# A minibinder on the helices and strand of an SDR protein

The surface this binder covers is largely hydrophobic. One target helix offers leucines, alanines and a tyrosine, another offers methionines and alanines, and nearby lie a strand and a loop, with charged residues at the margins. The target is dehydrogenase/reductase SDR family member 6 from Panagrolaimus, and the binder is an 81-residue miniprotein.

Target sequence: MMKRTIEIEAFLGFVRINTFFEIQICYKPIALTELAIPYLEKTKGCIINTSAPGGQKPYPIIAHASISKAALDHFARNYAAILAPMGIRINNLSPGLTDTPAINGRFKDIQKMADFFISQIPLGRMAKPEEMAEFMAFIASEKATYMTGQIITVDGGLLIHSPTIKLD

Starting binder: MEKVKLKLNATFTGIYEETGGRARIVPGFKDGLKEALEFVEAVEESDLDIVVNSLYEVTLDDGSKVYAVVLLSKEDAELLQ

The structures and binding effects described here may look plausible, but all are computed rather than measured.

At the start, the binder's first helix sets Phe12 against target Ala133, Met136 and Ala137, and Tyr16 against a patch that includes target Pro95, Pro129 and Met132. Its second helix lays Phe39 on target Leu32, Leu35, Ala36 and Tyr39. Each mutant is made from the best design so far, called the reference, and is compared with it.

## The first strand and the loop before it

Compared with the starting design, does the R24D/P27I mutant bind the target better? Prediction: yes, binding improves greatly.

Binder Arg24 and Pro27 only graze the target. In their place, Asp24 makes a backbone-to-backbone hydrogen bond with target Thr50, and Ile27 rests against target Leu40 and Ile47. Proline lacks the amide hydrogen used in strand pairing, so removing it may help this strand settle, though neither mutation is tested alone. This mutant becomes the reference.

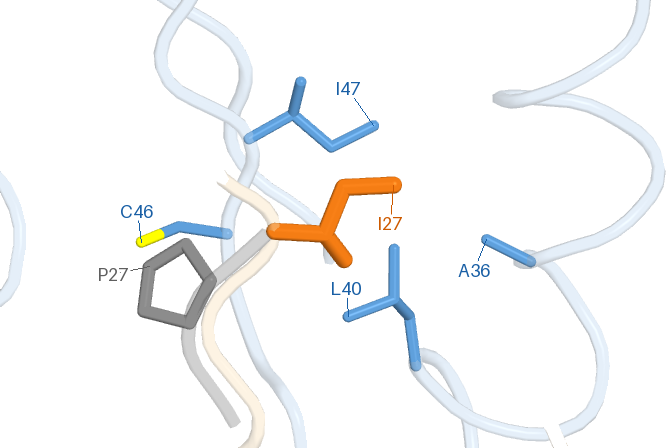
P27I, with the old binder laid onto the new pose, the old side chain gray, the new one orange, and target Ala36, Leu40, Cys46 and Ile47 blue. Throughout, dashed lines are the polar contacts of just the one model drawn; the text goes by what most predictions agree on, which may be fewer bonds.

Does R22F/S73A leave binding better or worse than in the reference? Prediction: worse.

Binder Arg22 hydrogen-bonds to the backbone of target Ala10, whereas phenylalanine can only lean on that residue. Ala73, in the binder's third strand, just brushes target Lys28, where serine had no lasting contact. Binder Glu75 gains a salt bridge to that lysine, but the binder's tail loses contacts with target Ile103, Arg106 and Phe107. The losses may outweigh the gains, and neither mutation is kept.

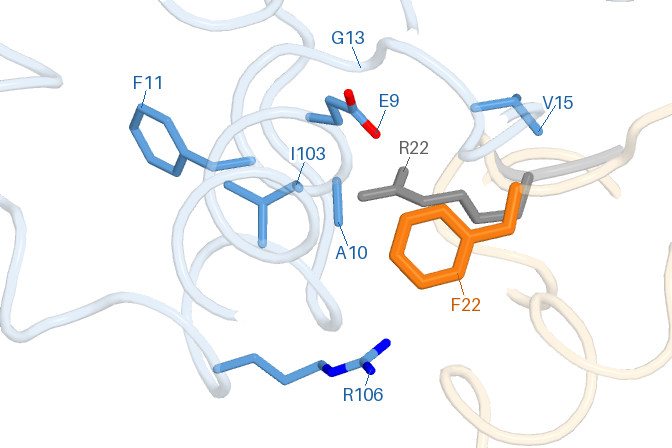
R22F among target residues including Ala10, Phe11, Ile103 and Arg106.

## The binder's helices and the end of the strand

Does A42E improve binding? Prediction: no, it is roughly neutral.

On the binder's second helix, Ala42 touches target Leu35. Glutamate instead lies against target Tyr39 and hydrogen-bonds to it. The exchange appears even, and the reference stands.

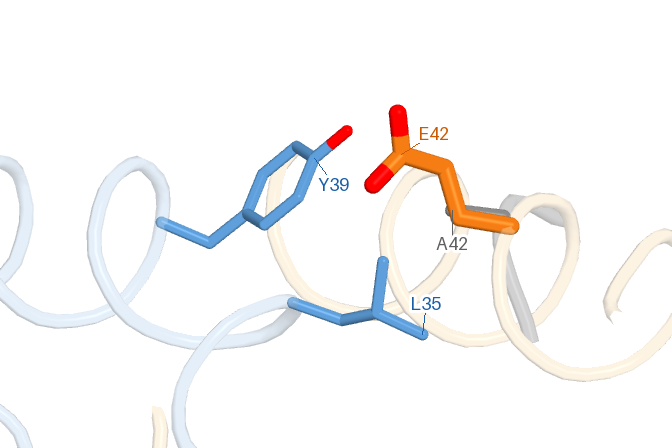
A42E beside target Leu35 and Tyr39.

What is the binding outcome of F12N/A42V? Prediction: a large reduction.

Binder Phe12 covers target Ala133, Met136, Ala137 and Ala140, while the smaller, polar asparagine hardly reaches even Ala133. Binder Val42 keeps the contact with target Leu35 and adds Tyr39. Uncovering the hydrophobic patch is the likelier cause, although the mutations come together. Both are dropped.

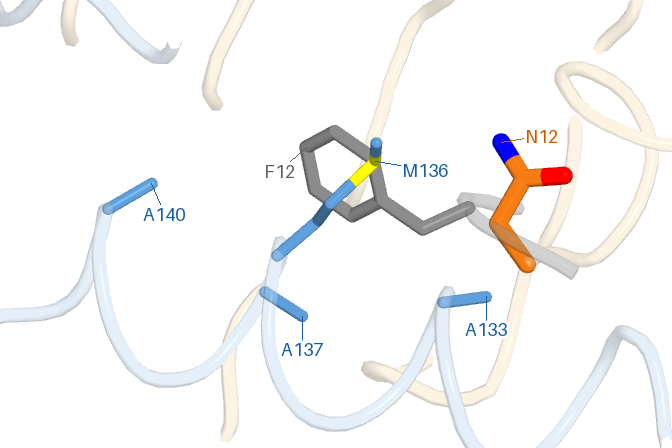
F12N facing target Ala133, Met136, Ala137 and Ala140.

Set against the reference, has the F29P/K30S mutant improved binding? Prediction: yes, it has.

Binder Phe29 lies on target Tyr39 and Leu40, whereas proline meets target Thr43. Serine at binder position 30 gives up the lysine's salt bridge with target Glu142. Earlier in the strand, binder Asp24 gains contact with target Asn49 and a hydrogen bond to the Thr50 backbone, and binder Val26 reaches target Tyr39. A better seated strand may repay the lost salt bridge. Both mutations enter the reference.

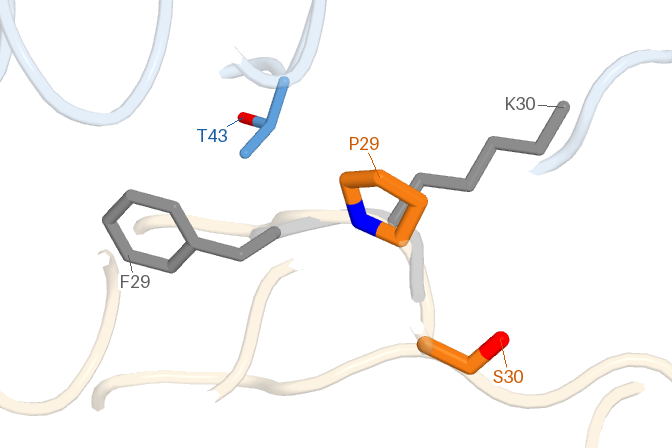
F29P/K30S near target Thr43, with the old binder laid onto the new pose.

Is binding better or worse with A42I? Prediction: neither; it looks about equal.

In this reference, binder Ala42 only skims target Leu35. Isoleucine makes fuller contact without a clear benefit, which suggests that extra packing here matters little. Alanine stays.

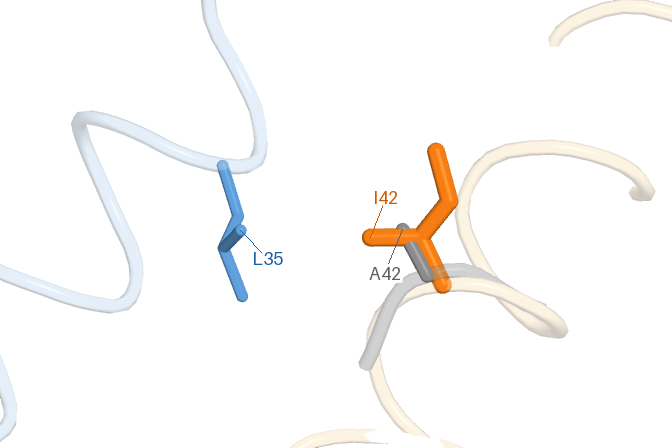
A42I next to target Leu35.

Does F12G/Y16F improve binding? Prediction: no, it makes binding far worse.

Glycine at binder position 12 leaves only a faint contact with target Ala133. Binder Phe16 still meets target Pro129, Met132 and Met136, but loses the tyrosine's contacts with Pro95, Thr98 and Thr100. Both sites lose packing, so either mutation could contribute, and neither is kept.

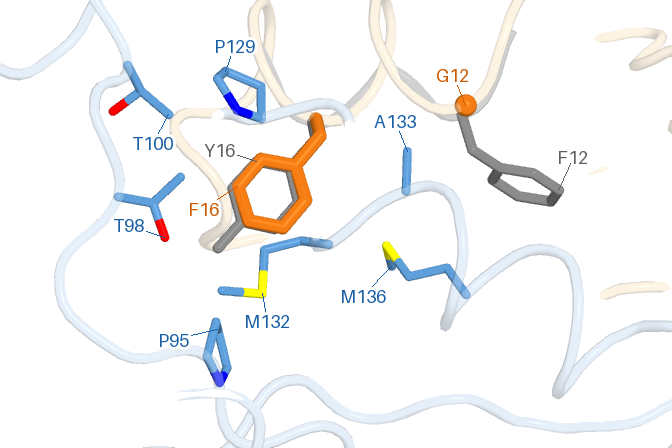
F12G/Y16F with target Pro95, Thr98, Thr100, Pro129, Met132, Ala133 and Met136.

What does F39E do to binding? Prediction: it brings a large reduction.

Binder Phe39 spans target Leu32, Leu35, Ala36 and Tyr39. Glutamate finds no stable partner, the binder shifts, and even its first helix loses contacts with target Thr98, Thr100 and Ala140. A charge is costly to bury among leucines, and the ring probably anchors the whole arrangement. Phenylalanine stays.

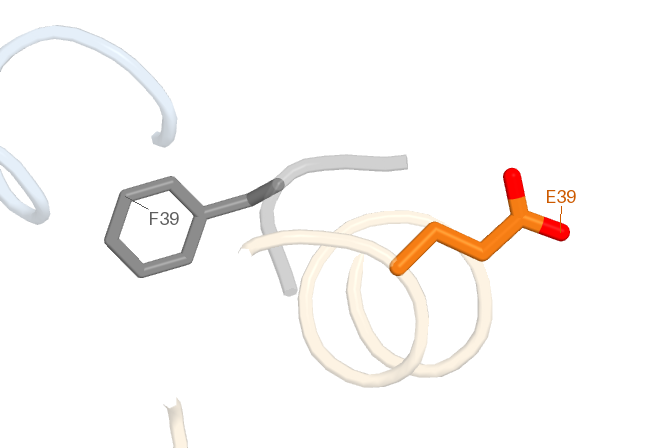
F39E, with the old binder laid onto the new pose and no target residues drawn.

## Along the paired strands

Relative to the reference, does the D24E mutant bind better? Prediction: no, binding declines sharply.

Binder Asp24 fits against target Asn49 and hydrogen-bonds to the backbone of Thr50. Glutamate loses that bond and merely brushes target Ile48, Asn49 and Leu72. Since the charge is unchanged, the likely problem is reach: an extra methylene puts the carboxylate out of position. Aspartate stays.

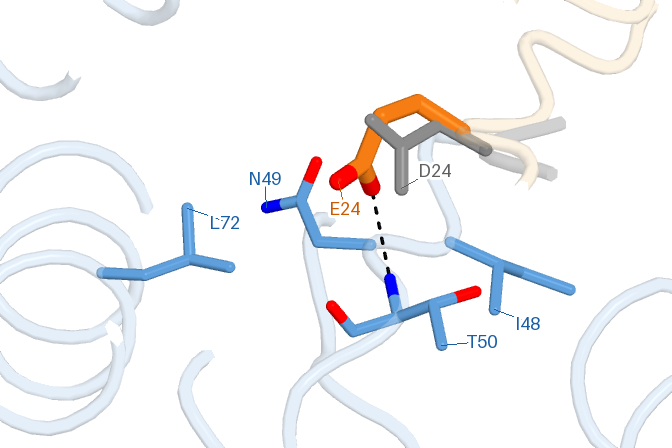
D24E with target Ile48, Asn49, Thr50 and Leu72.

Does G28R/A42W leave the binder holding the target better or worse? Prediction: much worse.

Binder Gly28 hydrogen-bonds through its backbone to target Tyr39. Arginine bonds to that tyrosine's backbone and lies across target Tyr39, Leu40 and Thr43, while binder Trp42 meets target Leu35 more fully than alanine does. These added contacts do not explain the decline, and the mutant is set aside.

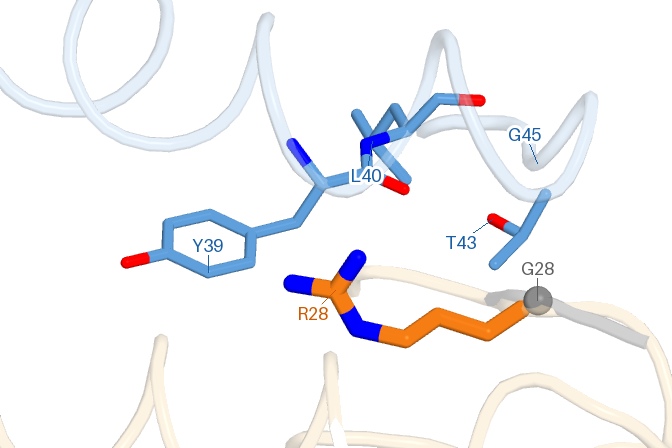
G28R beside target Tyr39, Leu40, Thr43 and Gly45.

Does F12I/E17D improve binding? Prediction: no, it weakens binding greatly.

Binder Ile12 keeps target Ala133, Met136 and Ala137 but, unlike the ring, misses Ala140. Binder Asp17 stays on target Pro129 and avoids the glutamate's close approach to the like charge of target Glu130. On the strand, binder Ile27 loses its packing against target Cys46 and Ile48, so changes on the helix may unsettle the strand too. The reference is unchanged.

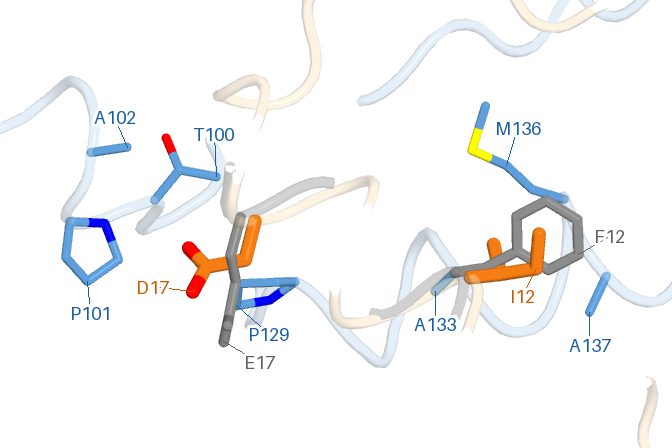
F12I/E17D among target residues including Pro129, Ala133, Met136 and Ala137.

What is the outcome of I27L for binding? Prediction: a large reduction.

In the current reference, binder Ile27 pairs its backbone with target Cys46 and nestles against Cys46, Ile48 and Ala140. Leucine contacts target Tyr39, Leu40 and Thr43 instead, and hydrogen bonds rearrange along the binder's strand and the preceding loop. The two side chains are isomers, but isoleucine branches nearer the backbone and favors strands, which may preserve the pairing. Isoleucine stays.

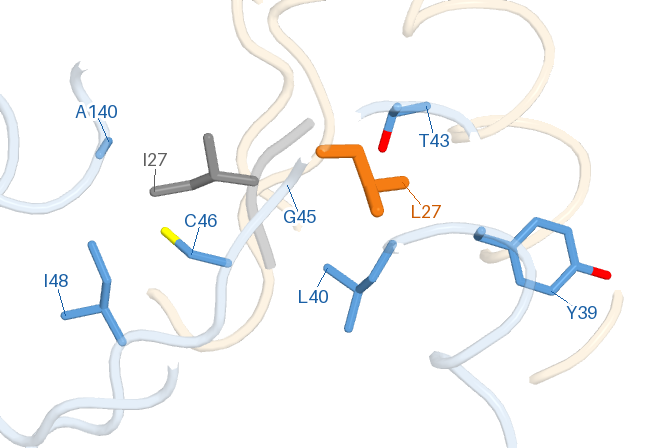
I27L with target Tyr39, Leu40, Thr43, Gly45, Cys46, Ile48 and Ala140.

## Around the target's helices

Compared with the reference, has E17N/L80I improved binding? Prediction: no, binding declines.

Binder Asn17 keeps the contact with target Pro129 and removes a negative charge near target Glu130. In the binder's third helix, Leu80 touches target Ile103, while isoleucine makes no lasting contact. That loss may outweigh any relief from repulsion, but the effects are not separated. Neither mutation is carried forward.

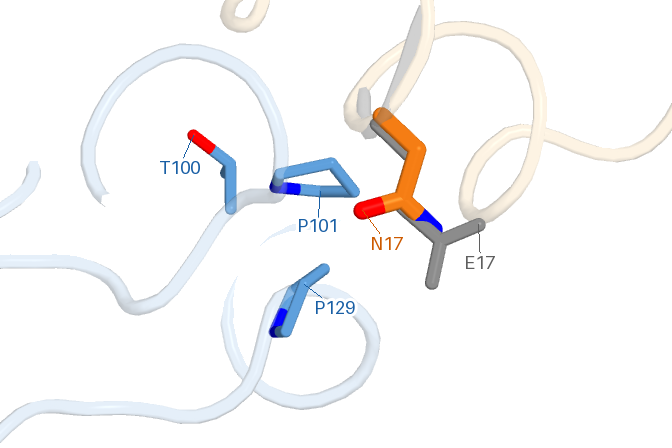
E17N near target Thr100, Pro101 and Pro129.

Does D47L/I50F leave the binder with a stronger or weaker hold on the target than the reference has? Prediction: weaker.

Binder position 47 has no consistent target contact as either aspartate or leucine, and binder Phe50 meets target Lys28 and Leu32 just as isoleucine does. The contacts offer no explanation, though an exposed leucine or an awkwardly fitting ring could be responsible. The reference stands.

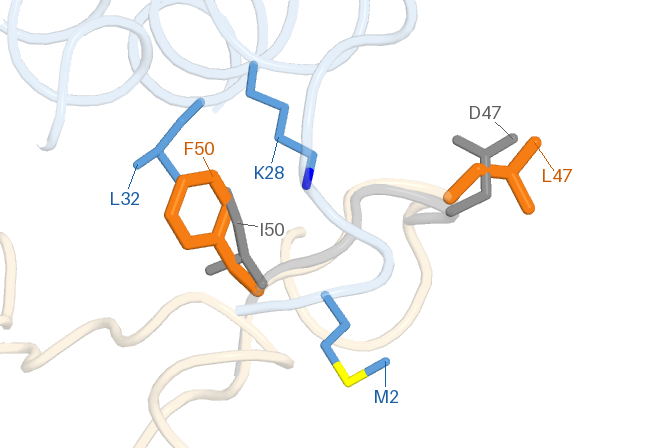
D47L/I50F with target Met2, Lys28 and Leu32.

Does F12L/E35P improve binding? Prediction: no, it makes binding much worse.

Leucine at binder position 12 falls short of target Ala140, and binder Ile27 again loses its packing on target Cys46 and Ile48. Binder Glu35 lies along target Tyr39, Lys42 and Thr43 and forms a salt bridge with the lysine, whereas proline scarcely reaches the tyrosine and may distort the binder's second helix. Either mutation could be costly, and both are dropped.

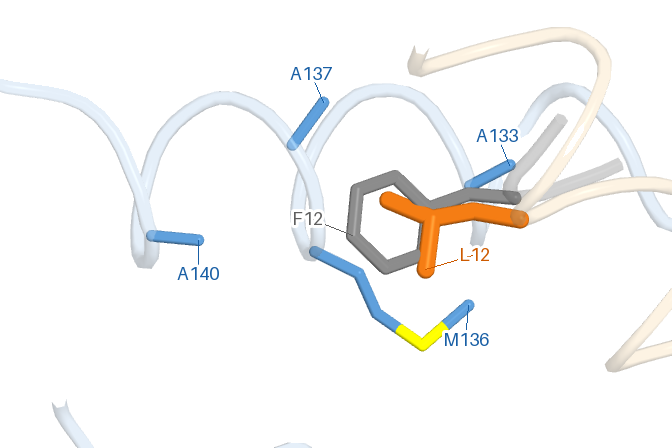
F12L facing target Ala133, Met136, Ala137 and Ala140.

What happens to binding with A36Y? Prediction: no meaningful shift.

Binder Ala36 touches target Tyr39, while tyrosine extends to target Leu40 and Thr43 and hydrogen-bonds to the threonine. The binder's second helix gains other contacts, but its strand residues Val26 and Gly28 let go of target Tyr39. Gains and losses seem to cancel, and alanine stays.

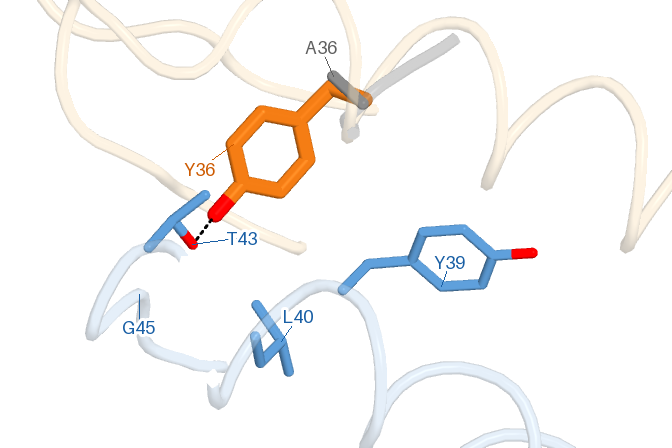
A36Y beside target Tyr39, Leu40, Thr43 and Gly45.

Set beside the reference, does the G28I mutant bind better? Prediction: yes, binding improves.

Binder position 28 trades glycine's backbone hydrogen bond to target Tyr39 for packing against target Thr43, and binder Pro29 now also reaches target Lys44 and Gly45. Replacing a flexible glycine with a strand-favoring residue may steady this segment. Bulk alone is no guarantee, since arginine here, tested together with A42W, is predicted to do far worse. G28I is kept.

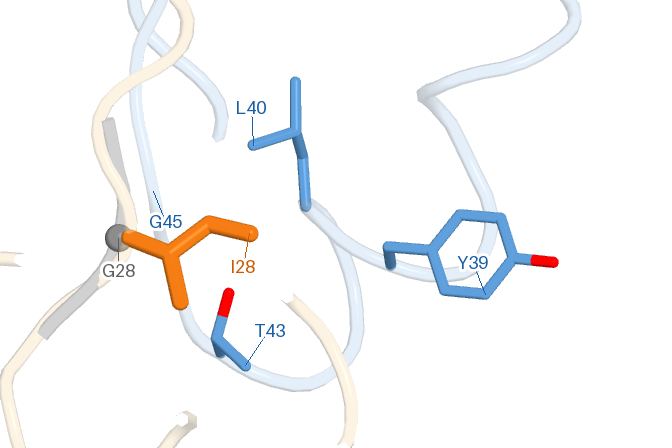
G28I beside target Tyr39, Leu40, Thr43 and Gly45.

## The whole interface

The best design overall carries R24D/P27I/G28I/F29P/K30S. It is predicted to bind far better than the starting design, and its interface is modelled with confidence.

Final binder: MEKVKLKLNATFTGIYEETGGRADIVIIPSDGLKEALEFVEAVEESDLDIVVNSLYEVTLDDGSKVYAVVLLSKEDAELLQ

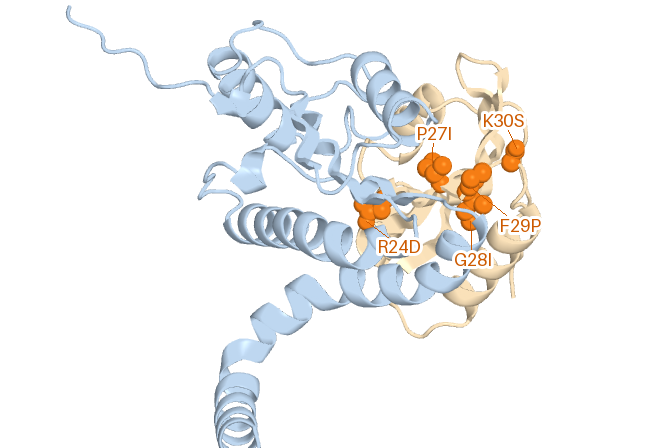
The whole final complex, with the target pale blue, the binder pale orange and the side chains that differ from the start as orange spheres.

What, then, does this target want from a binder? The predictions favor a strand whose backbone pairs with target Cys46 and Ile48 and whose side chains fit precisely. That means a short aspartate at binder position 24, bonding to the backbone of target Thr50, and a beta-branched isoleucine at 27. Even the close substitutes glutamate and leucine are predicted to cost a great deal. Near target Thr43, the predictions favor binder Ile28, followed by Pro29 and Ser30, which are tested only as a pair.

They also favor keeping the aromatic residues on the binder's helices. The clearest case is Phe39, on the hydrophobic patch around target Leu32 and Leu35. Binder Phe12 spans the helix face from target Ala133 to Ala140, and every mutant replacing it is predicted to bind far worse, though each carries a second mutation. The contacts of binder Tyr16, Arg22, Glu35 and Leu80 look worth preserving, with the same caution.

On these predictions, a designer should avoid putting a charge at binder position 39, shrinking the side chain at 12, lengthening the one at 24 or moving the branch at 27, and should expect little from larger side chains at 36 or 42.